# Reading the interface between a minibinder and a MarR family regulator

The starting design is a 73-residue minibinder that lies across a helix and the neighboring strands of its target, a DNA-binding MarR family transcriptional regulator from Oscillospiraceae. All structures here are models, and every effect on binding is a computed estimate that has not been tested by experiment.

Target sequence: MEGNNNSIYKELFQLEYYLQRRVDEYLFSHGLDEAGYQFLAYIGAHGGCRVGDVEAAVQMDRAAVNRKLRALGERGFVMKRGSRSDRRIILLYLTPAGRAVTSAVREILKEWDDEMHRQLGEQDCEALSQIIERLAEATRHEQAQPAPQPTHDGLHHVKIRAEH

Starting binder sequence: MKKEFLKDPKNRKIYRKAYKLAKKAKKKGMSLWDSDPVIFDAFGDEPGSPDKKYSEEEIDFIALILDKVWSEQ

Backbone model:
Amino acid sequence: MEGNNNSIYKELFQLEYYLQRRVDEYLFSHGLDEAGYQFLAYIGAHGGCRVGDVEAAVQMDRAAVNRKLRALGERGFVMKRGSRSDRRIILLYLTPAGRAVTSAVREILKEWDDEMHRQLGEQDCEALSQIIERLAEATRHEQAQPAPQPTHDGLHHVKIRAEH
Amino acid sequence: MKKEFLKDPKNRKIYRKAYKLAKKAKKKGMSLWDSDPVIFDAFGDEPGSPDKKYSEEEIDFIALILDKVWSEQ
Repeated sequence: MEGNNNSIYKELFQLEYYLQRRVDEYLFSHGLDEAGYQFLAYIGAHGGCRVGDVEAAVQMDRAAVNRKLRALGERGFVMKRGSRSDRRIILLYLTPAGRAVTSAVREILKEWDDEMHRQLGEQDCEALSQIIERLAEATRHEQAQPAPQPTHDGLHHVKIRAEH
Repeated sequence: MKKEFLKDPKNRKIYRKAYKLAKKAKKKGMSLWDSDPVIFDAFGDEPGSPDKKYSEEEIDFIALILDKVWSEQ
């Protein structure tokens, strides 16, 4: 195993692990896991969304999404609305209990953030935020690397770059 | 919030209808999850609006009715 306690990615993973553990402890005490929370977070941000919107957001198949939604609904976290005129239309909403979960997780994250500001101070937190932003930008740039340059055949569906 | 919602006579009518629908669904043995669409019928069929979105206040109102009905013996 690499000795790399000072590596950037390992430090980030370690911090994320400790923060995630606090969130997971809360979720477990309410009979939820991270997947269940992802459903509540999405629906809370997109009240009135459809099942298909959730499916796309969580990258699960429709049957698995429906099973999870039923479980969350029977536990009182999610409500659905169907139309009498078109039973295929189902809109999803968080109940007050579901919103309490997303609010509690948000508060856990905020408390952690507030504690870091107290321990590091405003100047160090601002510097850290700027460094993190630069890392994120570098990461997006690397992921946005252009497709491999077209071969001679690329002219059949021509990118206009040849015009300049 | 629920008191402000019920100041509007339309909302009082919705409350009474939703309560009746919820009691009927519970008597039929419907689960909470399966009853939700039926209870929302209290808001009526919206012309040309099967995708109408409900405010948090409207959702809380229905959730309170469901909690009341399903907690009764």

The binder's helix 3 runs from the target helix bearing R70 and E74, along the strand containing M79, K80 and R81, to the loop at R84. The binder loop that follows reaches the target's R50, I89 and Y93, and helix 4 lies against M79, Y93, P96 and R99. This target surface offers many basic side chains along with several nonpolar patches.

Each trial makes one or two substitutions in the template, meaning the best design so far, and is judged against it. Substituted positions always belong to the binder.

## Helix 3 and the flanking contacts

The first trial pairs W to S at position 33 with E to S at position 46. W33, in helix 3, rests against the target's L69, R70, G73, E74, V78, M79 and K80, while the loop residue E46 only grazes target R81. Together the substitutions are predicted to weaken binding, and the template is unchanged. The model cannot place the variant reliably. Losing a large ring that spans a helix and a strand is the likelier cause, although this trial cannot separate the two changes.

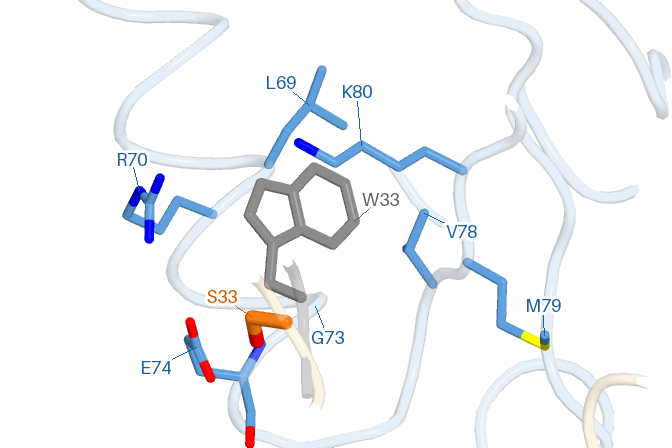
W to S at position 33, overlaid on the template's pose near target L69, R70, E74 and K80, with the old side chain in gray, the new one in orange and target residues in blue. Dashes in these pictures mark polar contacts in a single prediction; the text goes by what most predictions agree on, which may be fewer bonds.

The next trial makes a single substitution, W to E at position 33, replacing the same ring between the target's helix and strand. This is expected to reduce affinity, so tryptophan stays. Again no dependable pose emerges. Glutamate might in principle pair with the target's R70 or K80, but it probably cannot replace the broad nonpolar surface that tryptophan presents to L69 and V78.

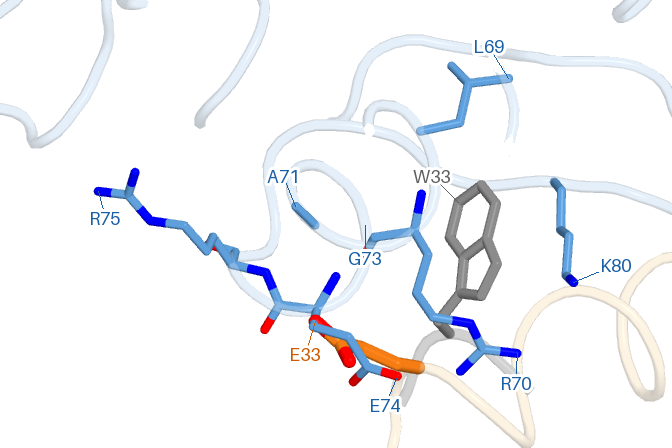
W to E at position 33, overlaid on the template's pose beside target L69, R70, E74 and K80.

Trial 3 combines K to A at position 53 with A to L at position 63. K53, in the loop, touches target G48, and A63, in helix 4, sits against target P96. The pair is predicted to impair binding and is set aside. With the variant's placement uncertain, there are no new contacts to read. Leucine may crowd P96, or the lysine may be missed, and neither can be blamed alone.

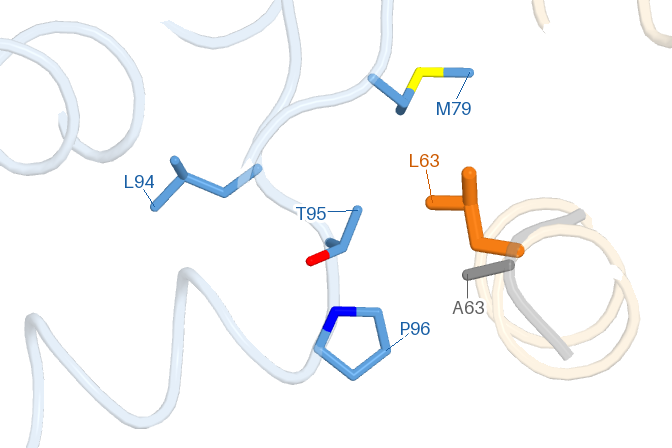
A to L at position 63, near target M79, L94, T95 and P96.

Farther along helix 3, F40 lies over the target's M79, K80 and R81. Trial 4 changes F to D at position 40. Predicted binding is about the same, and the template keeps its phenylalanine. The variant adopts a different pose, in which D40 contacts target R81 and G82 and hydrogen bonds to the G82 backbone. Polar interactions in this new arrangement may make up for the lost ring, so the tie does not mean that the two side chains do the same job.

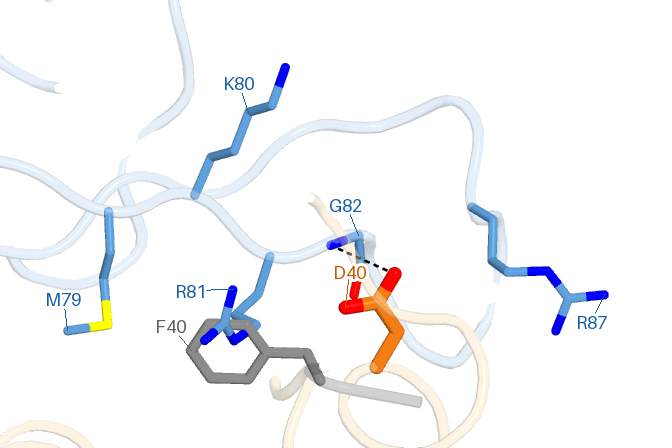
F to D at position 40, with target M79, K80, R81, G82 and R87.

In trial 5 the substitution is D to V at position 34, where the helix 3 aspartate forms a salt bridge with target R70. A reduction in affinity is expected, and D34 remains. The modeled complex is too uncertain to interpret. Valine cannot pair with arginine, and its branching close to the backbone tends to suit helices poorly, so either property could contribute.

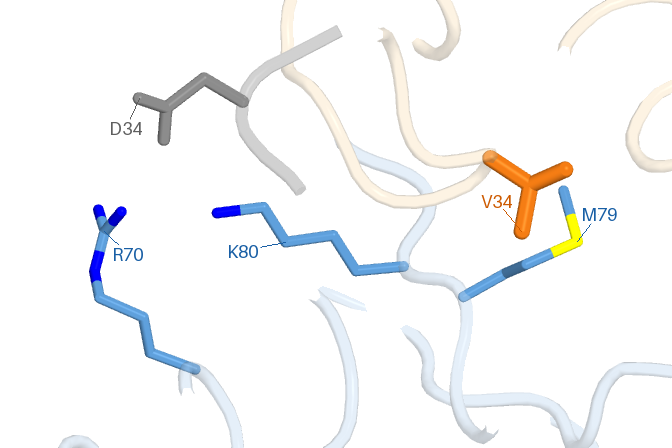
D to V at position 34, overlaid on the template's pose near target R70, M79 and K80.

Trial 6 brings together L to D at position 32 and A to G at position 63. L32 brushes the target's G73 and E74 from helix 3, and A63 supplies a methyl group against target P96. The combination is predicted to weaken binding and is not carried forward. It yields no trustworthy pose. Aspartate could repel E74, while glycine removes a small contact and may loosen helix 4, but their shares of the effect are unknown.

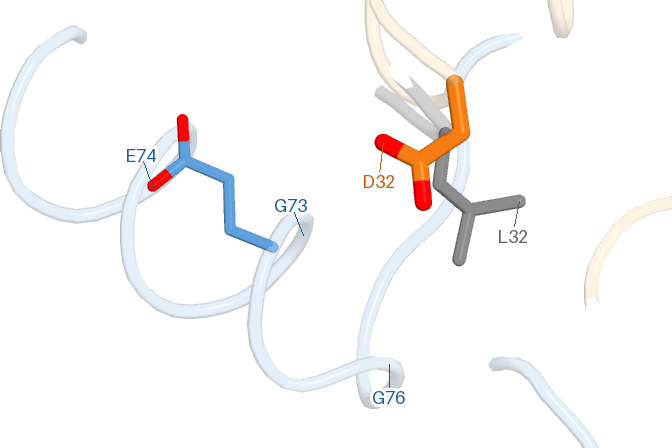
L to D at position 32, beside target G73, E74 and G76.

## The loop at position 46 and the contacts around R70

Trial 7 makes two substitutions, N to G at position 11 and E to N at position 46. N11, in helix 2, has no persistent contact with the target, and E46 has only its glancing one with target R81. This pair is predicted to improve binding, and the variant becomes the template.

G11 also stays clear of the target, but N46 hydrogen bonds to the target's G82 backbone and to R87, and leans on R84. The whole pose shifts. Binder S31 gains a hydrogen bond to target R70, and binder L32 settles against target E74, adding a backbone hydrogen bond. Meanwhile the binder's W33, F40 and P50 lose contact with the target's M79, K80 and I89, respectively. Asparagine's amide can both donate and accept hydrogen bonds, which plausibly suits this target loop. However, G11 could affect the binder's shape, so the gain belongs to the pair.

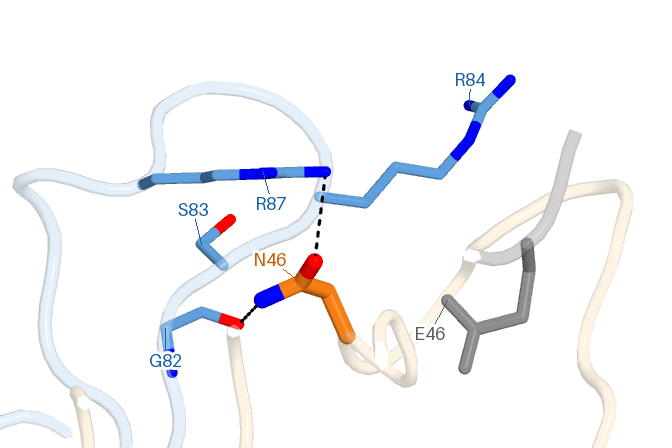
E to N at position 46, with the earlier binder overlaid on the new pose near target G82, S83, R84 and R87.

Trial 8 tests D to E at position 34, where the aspartate still pairs with target R70. The substitution is expected to reduce affinity and is dropped. The model finds no convincing placement for it. Glutamate preserves the charge and adds just one methylene group, so charge alone seems insufficient. Taken with the valine result, this suggests that the position needs an acid of a particular reach.

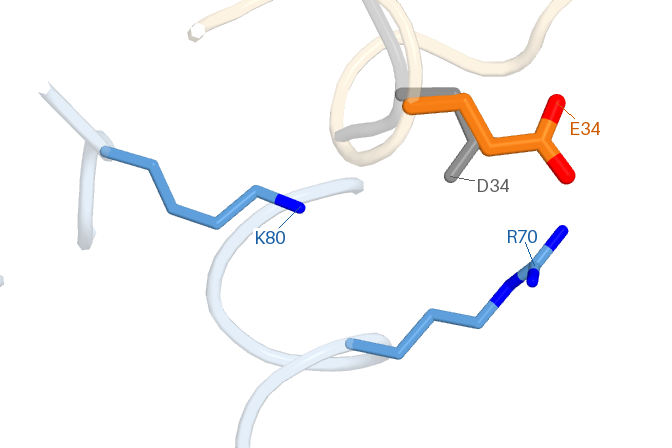
D to E at position 34, next to target R70 and K80.

In the current template, W33 contacts the target's L69, R70, G73, E74, V78 and K80, with backbone hydrogen bonds to E74 and K80. Trial 9 changes W to F at position 33. Binding is predicted to weaken greatly, and the template stands. No reliable pose is found even though the side chain is still aromatic. The larger double ring of tryptophan probably fills this site in a way that serine, glutamate and phenylalanine cannot.

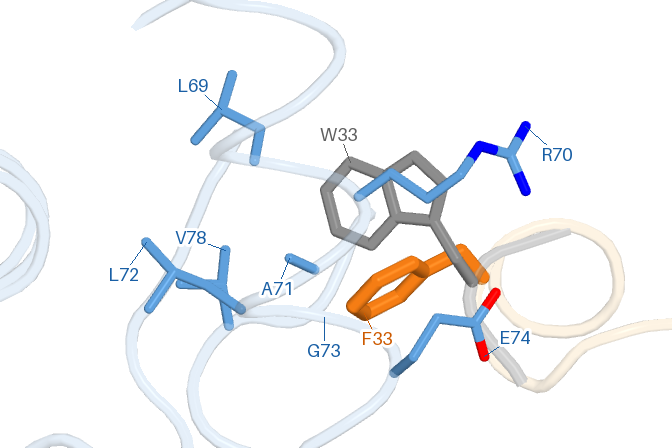
W to F at position 33, overlaid on the template's pose among target L69, R70, G73, E74 and V78.

Trial 10 substitutes N to T at position 46, replacing the residue that hydrogen bonds to target G82 and R87 and rests on R84. Expected affinity is essentially unchanged, so N46 is retained. T46 keeps the R84 contact but makes neither hydrogen bond. Those bonds therefore seem dispensable and are unlikely to explain the gain in trial 7 by themselves. A compact, neutral polar residue may be enough here.

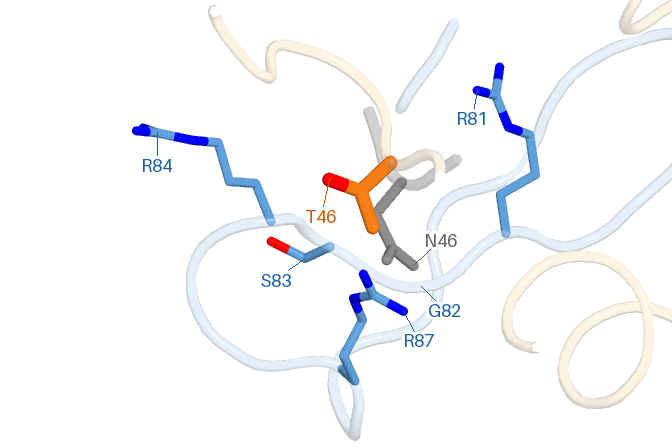
N to T at position 46, along target R81, G82, S83, R84 and R87.

## Helix 4 and the helix 3 face

Trial 11 changes L to E at position 64, a helix 4 residue that lies against target P96 in the template. The substitution is expected to enhance affinity, and it joins G11 and N46 in the new template. E64 touches the same proline and forms no new salt bridge, so the contacts do not explain the gain. One possibility is that an acid suits the edge of this basic surface better than a partly exposed leucine does.

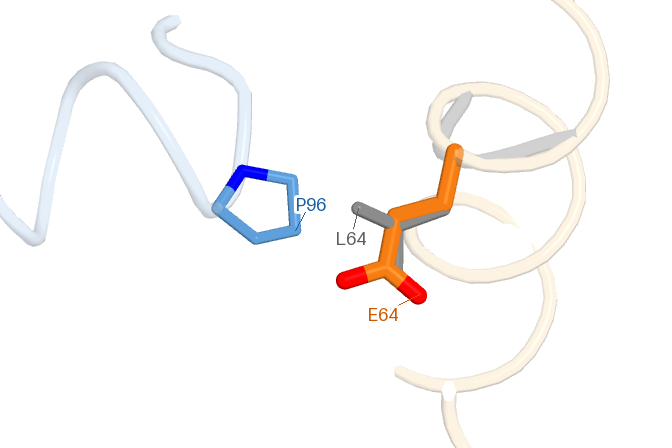
L to E at position 64, beside target P96.

With E64 in place, trial 12 repeats W to F at position 33. The tryptophan still spans the target from L69 to K80 and retains both backbone hydrogen bonds. Once more the substitution is predicted to impair binding severely, and it is discarded. The variant again lacks a credible pose, suggesting that the change in helix 4 has not eased the dependence on tryptophan.

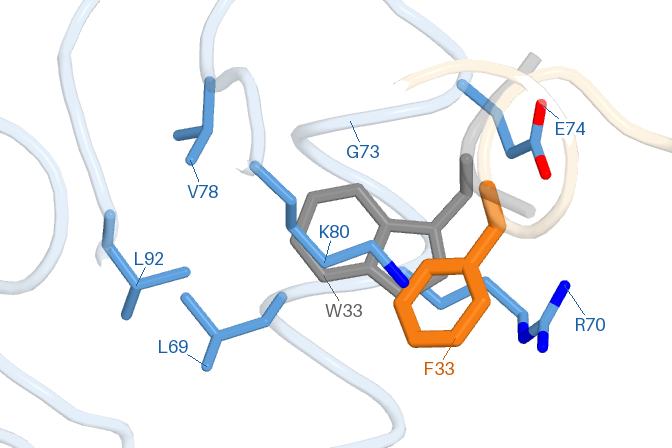
W to F at position 33, overlaid on the template's pose near target L69, R70, E74, V78, K80 and L92.

Binder E56, in helix 4, lay against target R99 in the starting design and now forms a salt bridge with target R81. Trial 13 changes E to W at position 56. A large loss of affinity is expected, so glutamate is kept. The model is unsure where this variant sits. Tryptophan can stack against arginine, but here it removes a charge pair and adds bulk that may be hard to accommodate.

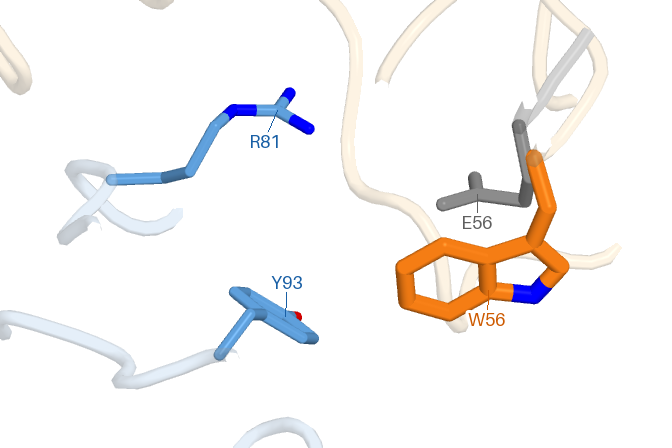
E to W at position 56, near target R81 and Y93.

Trial 14 makes the substitution E to D at position 58, a helix 4 site with no lasting target contact. It is predicted to weaken binding sharply and is left behind. The complex has no well-defined pose, and no direct contact accounts for the result. Aspartate favors helices less than glutamate does, so it may disturb the helix that presents the binder's E56 and D60.

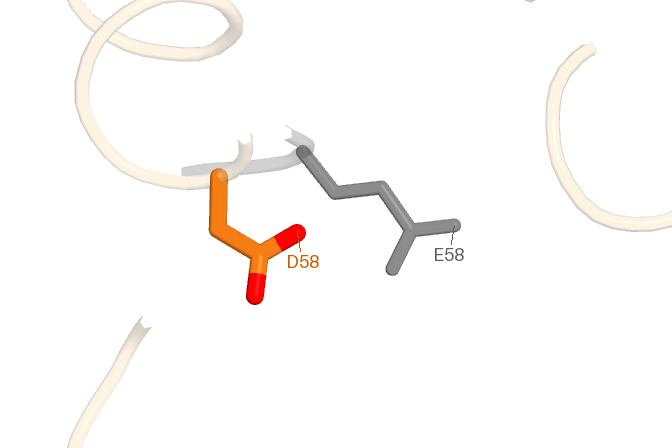
E to D at position 58, overlaid on the template's pose, with no target residue close enough to be drawn.

Trial 15 examines L to D at position 32 on its own. The leucine now lies against target E74 and hydrogen bonds to it through the backbone. This substitution is expected to reduce affinity greatly, and L32 stays. No secure placement is obtained. Aspartate likely sacrifices nonpolar contact while putting a negative charge beside E74. It could also have contributed to the loss in trial 6, although the template has changed since then.

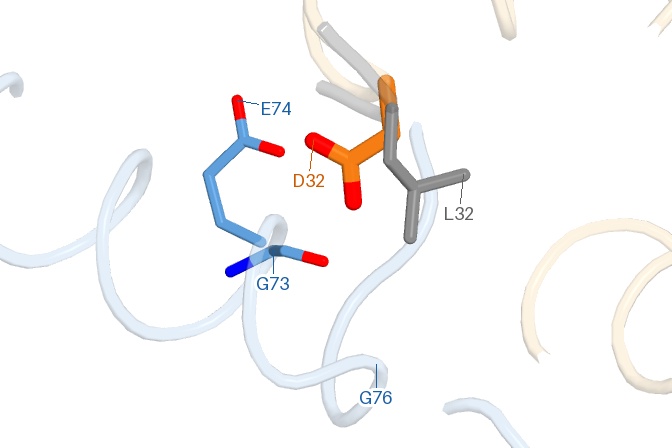
L to D at position 32, overlaid on the template's pose beside target G73, E74 and G76.

In trial 16, F to W at position 40 enlarges a ring that rests on target M79 and R81. The change is predicted to impair binding substantially and is not adopted. W40 touches the same two residues, but binder I59 loses its contact with M79. The larger ring may disrupt the way helices 3 and 4 share this methionine. Since aspartate was tolerated in an earlier template through a different pose, excess bulk looks like the problem, and an aromatic ring may not be a strict requirement.

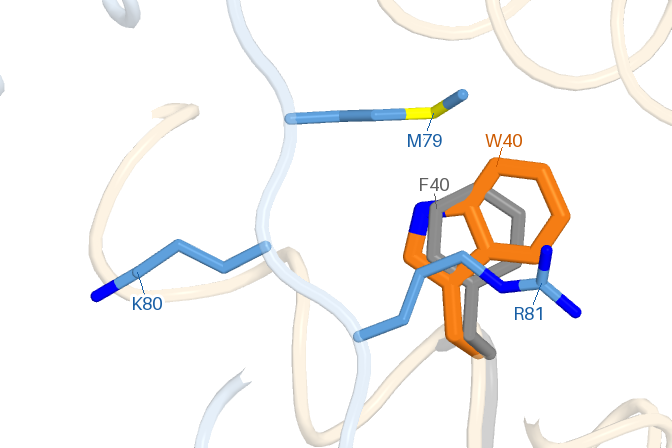
F to W at position 40, against target M79, K80 and R81.

Trial 17 reverses a charge with E to R at position 56, the salt bridge partner of target R81. Predicted binding is far weaker, leaving the template as it is. R56 makes no sustained contact with the target, plausibly because R81 repels it. Both tryptophan and arginine remove the acid at this position, which points to the salt bridge as a valuable interaction.

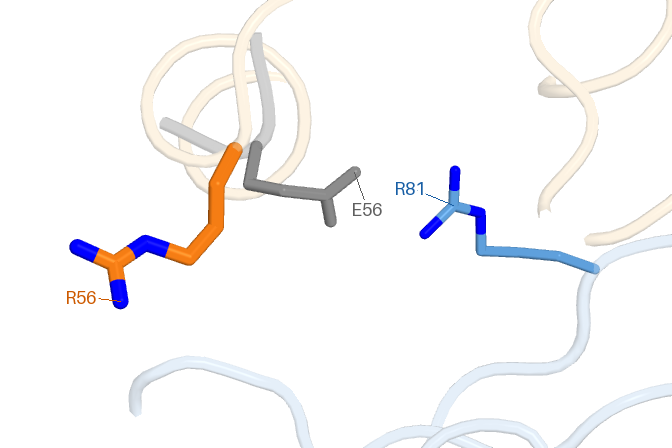
E to R at position 56, near target R81.

Trial 18 changes D to F at position 36. This helix 3 aspartate lies against target M79 and K80 and hydrogen bonds to the K80 backbone. The substitution is predicted to strengthen binding and enters the template.

F36 covers the same two residues without the hydrogen bond. Binder W33 regains contact with target M79, and binder D34 adds a salt bridge to target K80. In exchange, W33 loses its backbone hydrogen bond to K80, and binder P37 no longer touches target I90. A phenyl ring probably suits the methionine and the nonpolar stem of the lysine better than a carboxylate does, while D34 pairs with the lysine's charged tip.

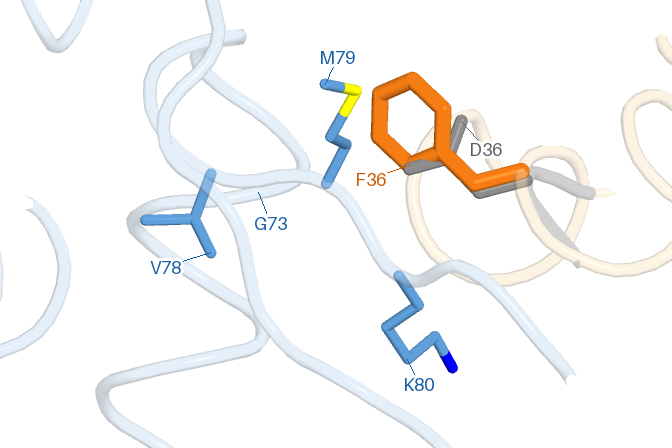
D to F at position 36, with target G73, V78, M79 and K80.

## The assembled interface

The best design overall is the variant from trial 18. It carries N to G at position 11, D to F at position 36, E to N at position 46 and L to E at position 64. Its interface is modeled with confidence, and it is predicted to bind far more strongly than the starting design.

Final binder sequence: MKKEFLKDPKGRKIYRKAYKLAKKAKKKGMSLWDSFPVIFDAFGDNPGSPDKKYSEEEIDFIAEILDKVWSEQ

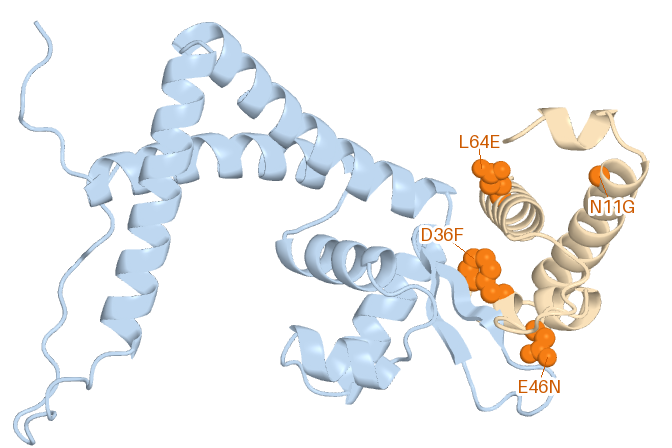
The whole final complex, with the target in pale blue, the binder in pale orange and the side chains that differ from the start as orange spheres.

The predictions favor a nonpolar center surrounded by well-placed acids. At the center, the binder needs tryptophan at position 33 to span the target's L69 to K80, with no tested replacement matching it. Phenylalanine is favored at position 36 and fits at position 40, and these rings gather with W33 and I59 around target M79. Leucine at position 32 covers target E74.

Around that center, the models favor aspartate at position 34 for the target's R70 and K80, and glutamate at position 56 for R81. The binder's D41, D45 and D60 also pair with the target's R87, R81 and R99, respectively, though none was varied. Position 46 accepts asparagine or threonine beside target R84, and glutamate is preferred to leucine at position 64 beside target P96.

The predictions argue against shrinking W33, enlarging F40, placing an acid at position 32 beside target E74, or giving up the acid at position 56. They also call for care with conservative substitutions, since exchanging aspartate and glutamate is predicted to impair binding both at position 34, in a salt bridge, and at position 58, away from the target.